Q: The target is a DUF4382 domain-containing protein from a Gemmatimonadota bacterium, possibly just one domain of it, and the binder is a 93-residue minibinder.

Target: MTVGLAALVAAACPYDRLLTSNGGLAISGGGGGSGPDALFFLVQPNDATAGNIITPAIQVEVLDSLRRPDTAYVNAITMSFAVNNVGARLSGTLSVVPVNGIASFGDLVVDKSASGFILRADGPGALTKTSTPFTIFAP

Starting design: SNMSEEEKRDIILTLKDRMEDFLYYARRNEEGLEEQASNAINFLEHFFESPEYKEVRDKLIAKLREIQGGEYSEELIDEIEELFYELLELVEQ

In silico complex, binder last:
């Protein structure tokens, strides 16, 4: 019976390579039962002034392994700095449970000015995702 | 001062994140591709200014700006992918 052999070949080749060659999209497939979710910044952090709320709200979407919305994800998404060369403090509501797969961070504040801040989003069962850089201006 | 190993790791992660978001949209010709190009350019303009990176970075930015201007072809996307990997190799050295 050779039917399973043909299915194995079709399942293994181009999609695994495509996923790895796409810059390290962290695809569920790590072999721990259910593969990890991914995160995507629907709304990136905008430039702001030190001490002021970053607006509009930063939005992080939870995606399954095929980059489809995971509206069943129930854990909080936590925001922190990936790049913080001036030792600034990030404050506000740093952990948010997604609603319909989207975590919205509407009250984040950075207390020191600099350019090139980068945020990171983390959640249980999801791979880390970084934001684009943003600038915090002096007041 | 010199970039720490943690800072280098975070910059490499961010380069990978920008590359992947861009390529996902580009290969599927998704609505929002120009935004992903803009996101990648924003990152590249903040980093990789040292002489060993600047030539590849500037070429990559120039190609991403073609996408922002509405250009689209598999050949252009292939060139961008190659430049992303070239930059990644330089940074990981």
């Amino acid at each position: 019976m050779t039917v399973g052999l043909a299915a194995l070949v079709a399942a293994a080749c181009p999609y695994d390579r495509l996923l790895t060659s796409n810059g390290g999209l962290a695809i569920s497939g790590g072999g721990g039962g259910s593969g990890p979710d991914a995160l995507f910044f629907l709304v990136q952090p905008n430039d702001a002034t030190a001490g002021n709320i970053i607006t509009p709200a930063i939005q992080v979407e939870v995606l399954d392994s095929l980059r489809r919305p995971d509206t069943a994800y129930v854990n909080a998404i936590t925001m922190s700095f990936a790049v913080n060369n001036v030792g600034a403090r990030l404050s506000g509501t740093l952990s948010v449970v997604p609603v319909n797969g989207i975590a919205s961070f509407g009250d984040l504040v950075v207390d020191k000015s600099a350019s090139g801040f980068i945020l990171r989003a983390d959640g249980p069962g999801a791979l880390t995702k970084t934001s684009t850089p943003f600038t915090i201006f002096a007041p | 001062s010199n970039m720490s190993e943690e800072e280098k790791r975070d910059i490499i992660l961010t380069l990978k994140d920008r590359m992947e978001d861009f390529l996902y949209y580009a290969r599927r010709n998704e609505e929002g591709l120009e935004e992903q190009a803009s996101n990648a350019i924003n990152f590249l303009e903040h980093f990789f200014e040292s002489p060993e990176y600047k030539e590849v970075r500037d070429k990559l930015i120039a190609k991403l700006r073609e996408i922002q201007g509405g250009e689209y072809s598999e050949e252009l996307i292939d060139e961008i992918e190659e430049l992303f990997y070239e930059l990644l190799e330089l940074v990981e050295q």

How does this design sit?

A: The structures and binding changes here all come from a computational model, not from measurement. Binder helix 1 runs along the target's Thr128–Pro133 loop, with Asp17 and Arg18 hydrogen-bonding to its backbone and Asp21 forming salt bridges to the target's Arg67 and Lys129. Helix 2 and the following loop cover the target's Ile118, Thr132 and Pro133.

Q: What does round 1, M19I/L23I, do?

A: Predicted binding is essentially unchanged, so the starting design remains the running best. Both helix 1 residues only graze the target, at Gly23 and Asn22, and the isoleucines make no lasting contact. There seems little to lose here.

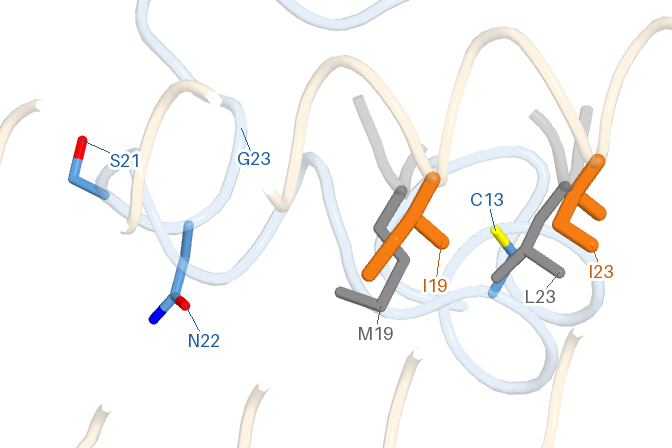
M19I/L23I near the target's Asn22 and Gly23, with old side chains gray, new ones orange and target residues blue. The close-ups each come from a single predicted structure, whose polar contacts are dashed; the text counts only contacts that most of the models share.

Q: And D17N/E20R?

A: This is predicted to weaken binding sharply. In helix 1, Asp17 hydrogen-bonds to the target's Thr130 beside Lys129, while Glu20 rests on the target's Gly23 and Leu25. The variant cannot be placed reliably, but trading two acids for an amide and a base plausibly suits that lysine poorly.

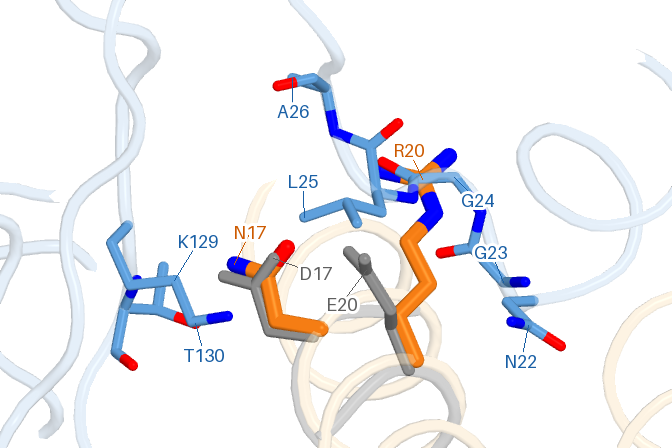
D17N/E20R overlaid on the earlier pose, with the target's Leu25, Lys129 and Thr130.

Q: What about Y25F/Y85H?

A: The pair is predicted to strengthen binding and becomes the running best. Phe25 in helix 1 lies against the target's Phe40 as the tyrosine did, and dropping the hydroxyl may suit that nonpolar ring. His85 in helix 4 newly brushes the target's Cys13. The pose also moves, and neither mutation can be credited alone.

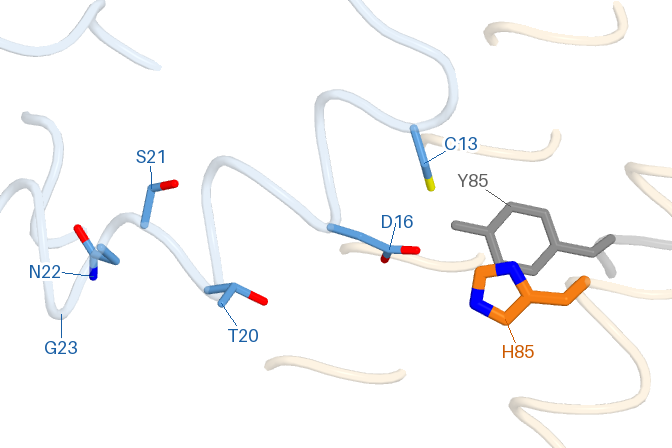
Y85H near the target's Cys13 and Asp16.

Q: How does E5H/N42Y fare?

A: Binding is predicted to weaken greatly. Position 5 in helix 1 stays off the target. In helix 2, Tyr42 leans on the target's Pro133, replacing Asn42's hydrogen bond to that backbone. The ring may be too bulky there, though its effect is not isolated.

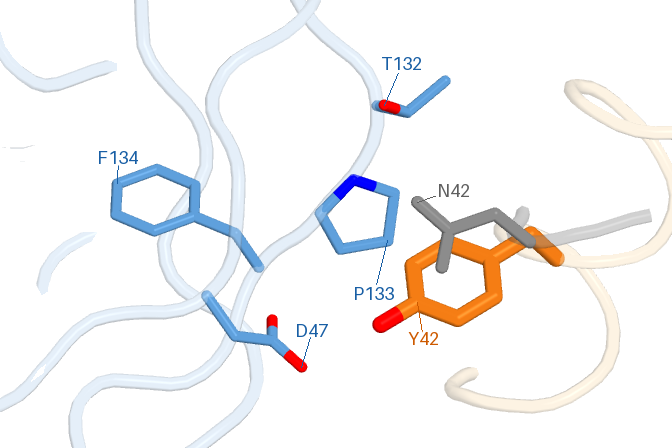
N42Y beside the target's Thr132 and Pro133.

Q: What happens with M3Y/T14S?

A: They are predicted to strengthen binding, so the running best now carries M3Y/T14S/Y25F/Y85H. Met3, in the opening loop, has no stable contact, whereas Tyr3 lies on the target's Val83 and Asn85. Ser14 in helix 1 keeps threonine's hydrogen bond to the target's Thr130 but gives up Ile118. The binder shifts, bringing its Glu7 onto the target's Val83 and Asn84. This wider footprint may explain the gain.

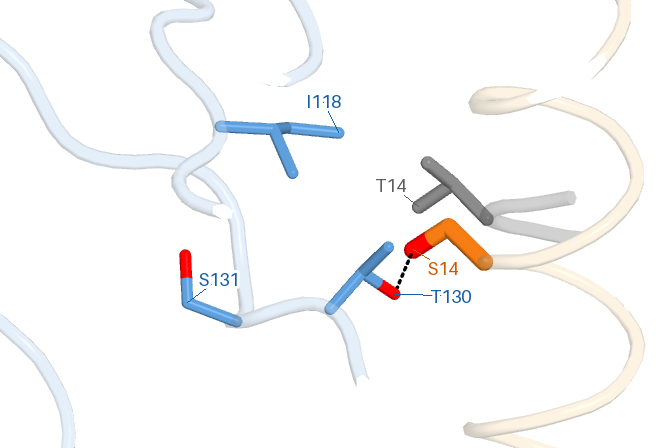
T14S with the target's Ile118 and Thr130.

Q: And D21E/F47V?

A: The model predicts much weaker binding. The longer Glu21 keeps the salt bridge to the target's Lys129 but loses Arg67, and Val47, in the loop after helix 2, no longer reaches the target's Ile118. The binder's Tyr3 and Glu7 also leave the target's Val83. Either mutation could be responsible.

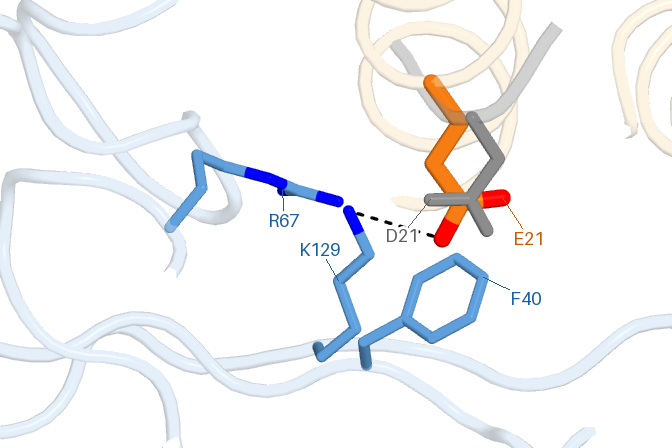
D21E among the target's Phe40, Arg67 and Lys129.

Q: What comes of D10E/N42S?

A: Predicted binding holds about level, and the running best stands. Like Asp10 in helix 1, Glu10 touches the target's Ala82 and pairs with Arg120. Ser42 loses the hydrogen bond to the target's Pro133, suggesting that bond is dispensable, although contact changes elsewhere may compensate.

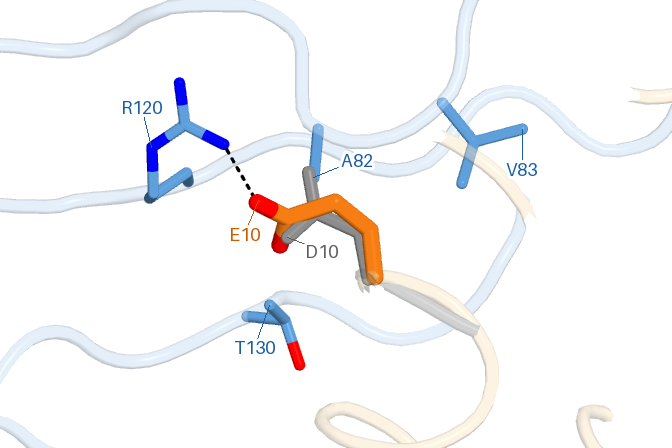
D10E with the target's Ala82 and Arg120, the old binder overlaid on the new pose.

Q: How about Y24F/E30L?

A: No real change in binding is predicted, so neither is kept. Phe24 in helix 1 loses the tyrosine's contact with the target's Arg67, while loop residue 30 goes from no contact to skimming the target's Leu8. Both positions look peripheral.

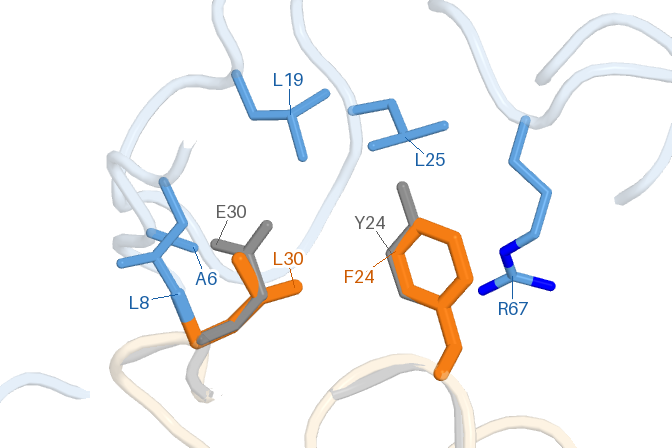
Y24F/E30L with the target's Leu8 and Arg67, the old binder overlaid on the new pose.

Q: What does N29G/H46I do?

A: It is predicted to weaken binding. Loop position 29 stays clear of the target, and Ile46 in helix 2 touches the target's Pro133 as histidine does. However, the binder's Tyr3 and Glu7 come away from the target's Val83. Perhaps the branched side chain seats the binder differently from a flat ring.

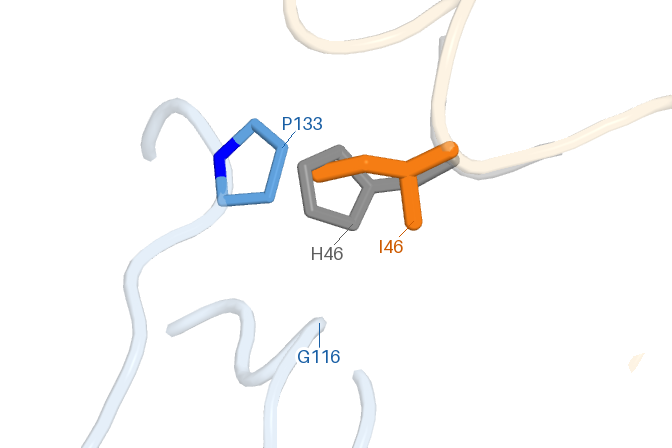
H46I near the target's Gly116 and Pro133.

Q: And R18K/D21L?

A: A steep weakening of binding is predicted, with no trustworthy pose. Leucine cannot form Asp21's salt bridges to the target's Arg67 and Lys129. Lysine keeps Arg18's charge but lacks the broad guanidinium group that hydrogen-bonds to the target's backbone at Thr130 and Ser131. Both losses could matter.

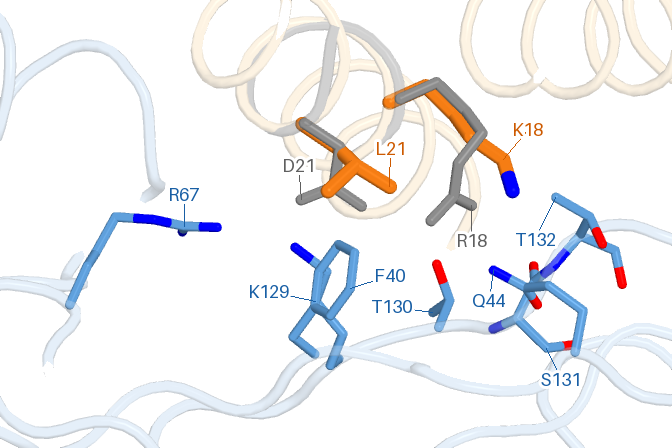
R18K/D21L overlaid on the earlier pose, with the target's Arg67, Lys129, Thr130 and Ser131.

Q: What about E7N/S14N?

A: These are predicted to weaken binding considerably. Asn7 in helix 1 hydrogen-bonds to the target's Asn85 instead of the Asn84 backbone. Asn14 keeps the bond to the target's Thr130 and adds one to Ser131, while the binder's Ile11 leaves the target's Val83. Crowding at position 14 is possible, but the contacts do not clearly explain so large a drop.

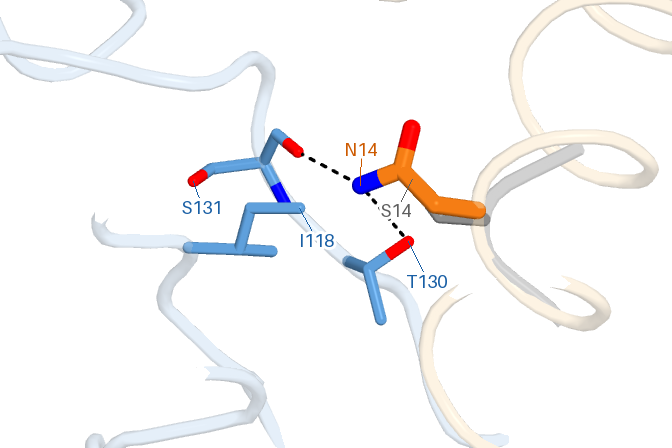
S14N with the target's Thr130 and Ser131.

Q: How does K16R/R18Y turn out?

A: Binding is predicted to weaken markedly. Position 16 in helix 1 has no persistent contact either way. Tyr18 bonds to the target's backbone at Ser131 and Thr132 rather than Thr130 and Ser131. The binder's Asp17 loses its backbone bond and Leu13 its packing, suggesting the ring unsettles helix 1.

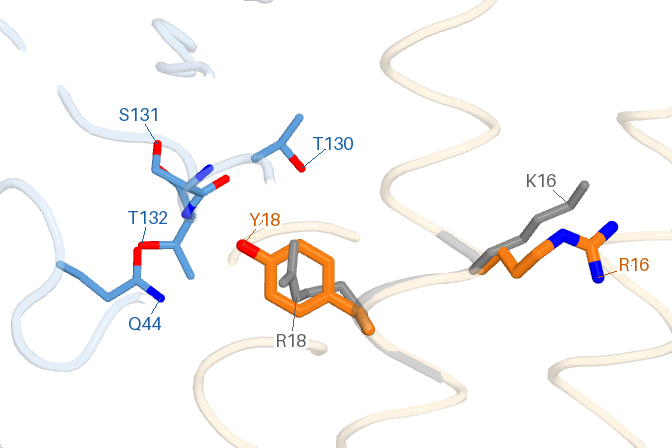
K16R/R18Y with the target's Thr130, Ser131 and Thr132, the old binder overlaid on the new pose.

Q: And R18Q/Q36Y?

A: The prediction is far weaker binding. Gln18 only brushes the target's Ser131 and Thr132, without arginine's backbone bonds. Tyr36 in helix 2 meets the target's Phe40 more fully than glutamine does, apparently without compensating. Each replacement of Arg18 has fared badly, though always alongside another mutation.

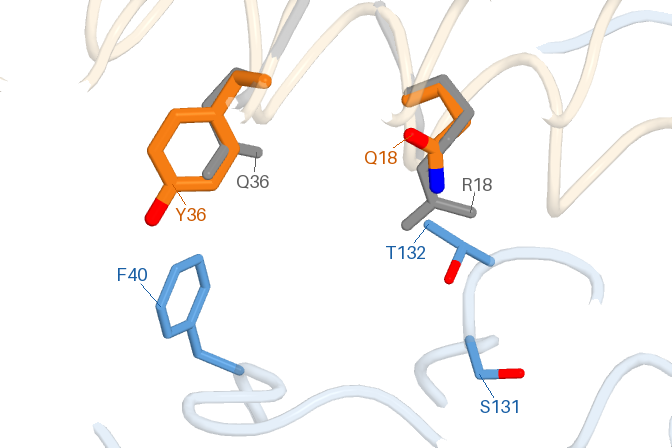
R18Q/Q36Y with the target's Phe40, Ser131 and Thr132, the old binder overlaid on the new pose.

Q: What happens with Y24F/N29G?

A: Predicted binding hardly moves, and the running best stays. Here Phe24 keeps the contact with the target's Arg67, so the hydroxyl seems unnecessary. Gly29 remains off the target, and its apparent harmlessness points to H46I as the likelier cause of the N29G/H46I loss.

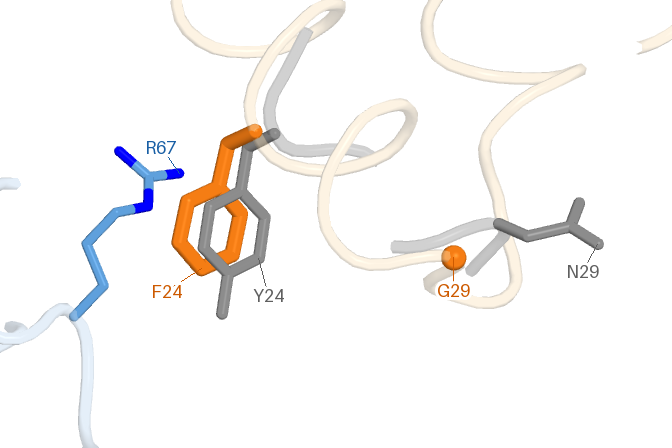
Y24F/N29G with the target's Arg67.

Q: And R28N/E31P?

A: Binding is predicted to stay much the same, so these are not carried forward. Neither position, in helix 1 and the following loop, engages the target before or after, which probably explains the tolerance.

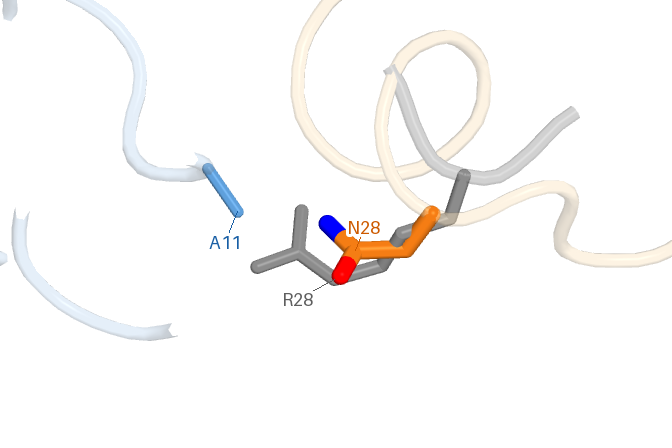
R28N with the target's Ala11.

Q: What does N39S/F43M do?

A: This helix 2 pair is predicted to weaken binding. The shorter Ser39 scarcely reaches the target's Thr132, which Asn39 rests against. Met43 still touches the target's Ile118 and Pro133, but a flexible chain may cover them less well than a ring.

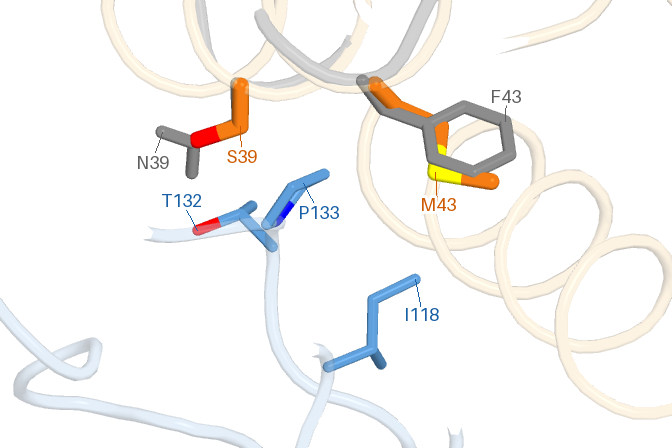
N39S/F43M with the target's Ile118, Thr132 and Pro133, the old binder overlaid on the new pose.

Q: How about Y24T/N39S?

A: Weaker binding is predicted. Ser39 again loosens the contact with the target's Thr132, and Thr24 only grazes the target's Arg67. The binder's Asp21 loses its salt bridge to that arginine, and the binder's Arg28 now sits near it, positive against positive. A ring at 24 may help position Arg67, though N39S could share the blame.

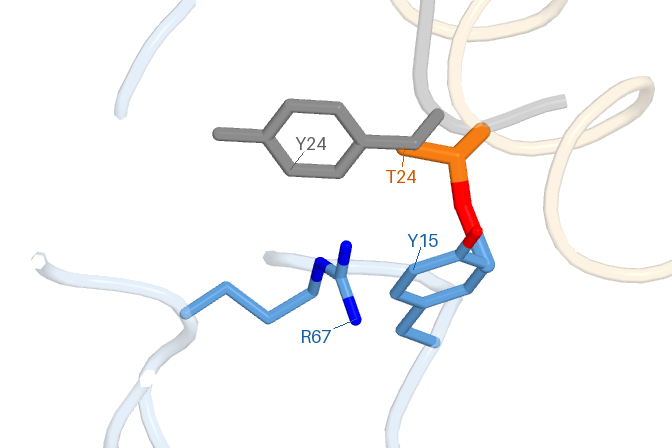
Y24T near the target's Tyr15 and Arg67.

Q: And S14E/F47Y?

A: They are predicted to weaken binding substantially. Glu14 keeps a hydrogen bond to the target's Thr130 and reaches Ile118. Tyr47 stays on the target's Ile118 and adds a bond to the Gly116 backbone. Yet the binder's Tyr3 and Glu7 lift off the target's Val83, so the larger side chains may displace the binder.

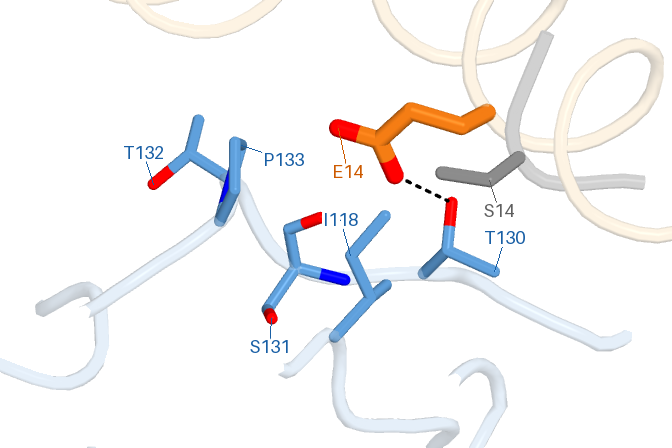
S14E with the target's Ile118 and Thr130.

Q: What comes of D10L/L13Q?

A: Binding is predicted to be about the same, leaving the running best in place. Leu10 still touches the target's Ala82 and Arg120, without the salt bridge. Gln13, also in helix 1, loses most of leucine's contact with the target's Thr128 and Thr130. Neither lost interaction appears essential.

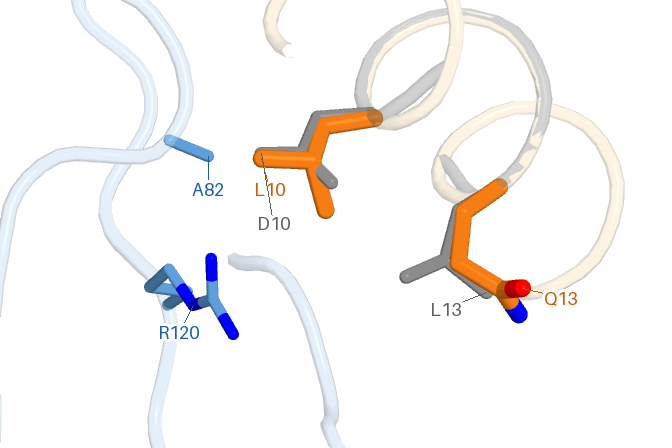
D10L/L13Q with the target's Ala82 and Arg120, the old binder overlaid on the new pose.

Q: Which design is best overall?

A: The one carrying M3Y/T14S/Y25F/Y85H, which has a confidently modelled interface and is predicted to bind much more strongly than the start.

Final design: SNYSEEEKRDIILSLKDRMEDFLYFARRNEEGLEEQASNAINFLEHFFESPEYKEVRDKLIAKLREIQGGEYSEELIDEIEELFHELLELVEQ

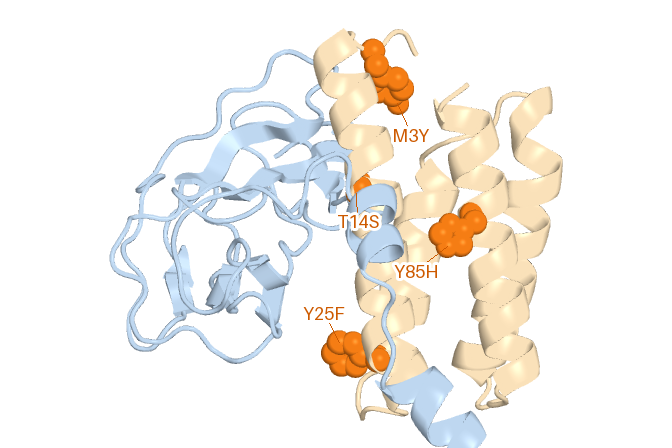
The whole final complex, target pale blue and binder pale orange, with side chains that differ from the start as orange spheres.

Q: What does this target want from a binder?

A: The predictions favor a polar core on helix 1: a small Ser14 and Asp17 bonding to the target's Thr130, Arg18 gripping the loop backbone, and a short, acidic Asp21 between the target's Arg67 and Lys129.

Around that core they favor rings: Tyr3 on the target's Val83, supported by the binder's Glu7; an aromatic at 24 beside the target's Arg67; Phe25 on its Phe40; and Phe43, His46 and Phe47 over its Ile118 and Pro133. The binder's Asn39 also seems worth keeping, while positions 10, 13, 19, 23 and 28–31 tolerate the changes tried.

Since mutations come in pairs, individual roles remain inferences. The patterns to avoid are replacing Arg18, removing the acids near the target's Lys129, adding bulk at 14 or 42, and gaining a local hydrogen bond while losing contact with the target's Val83.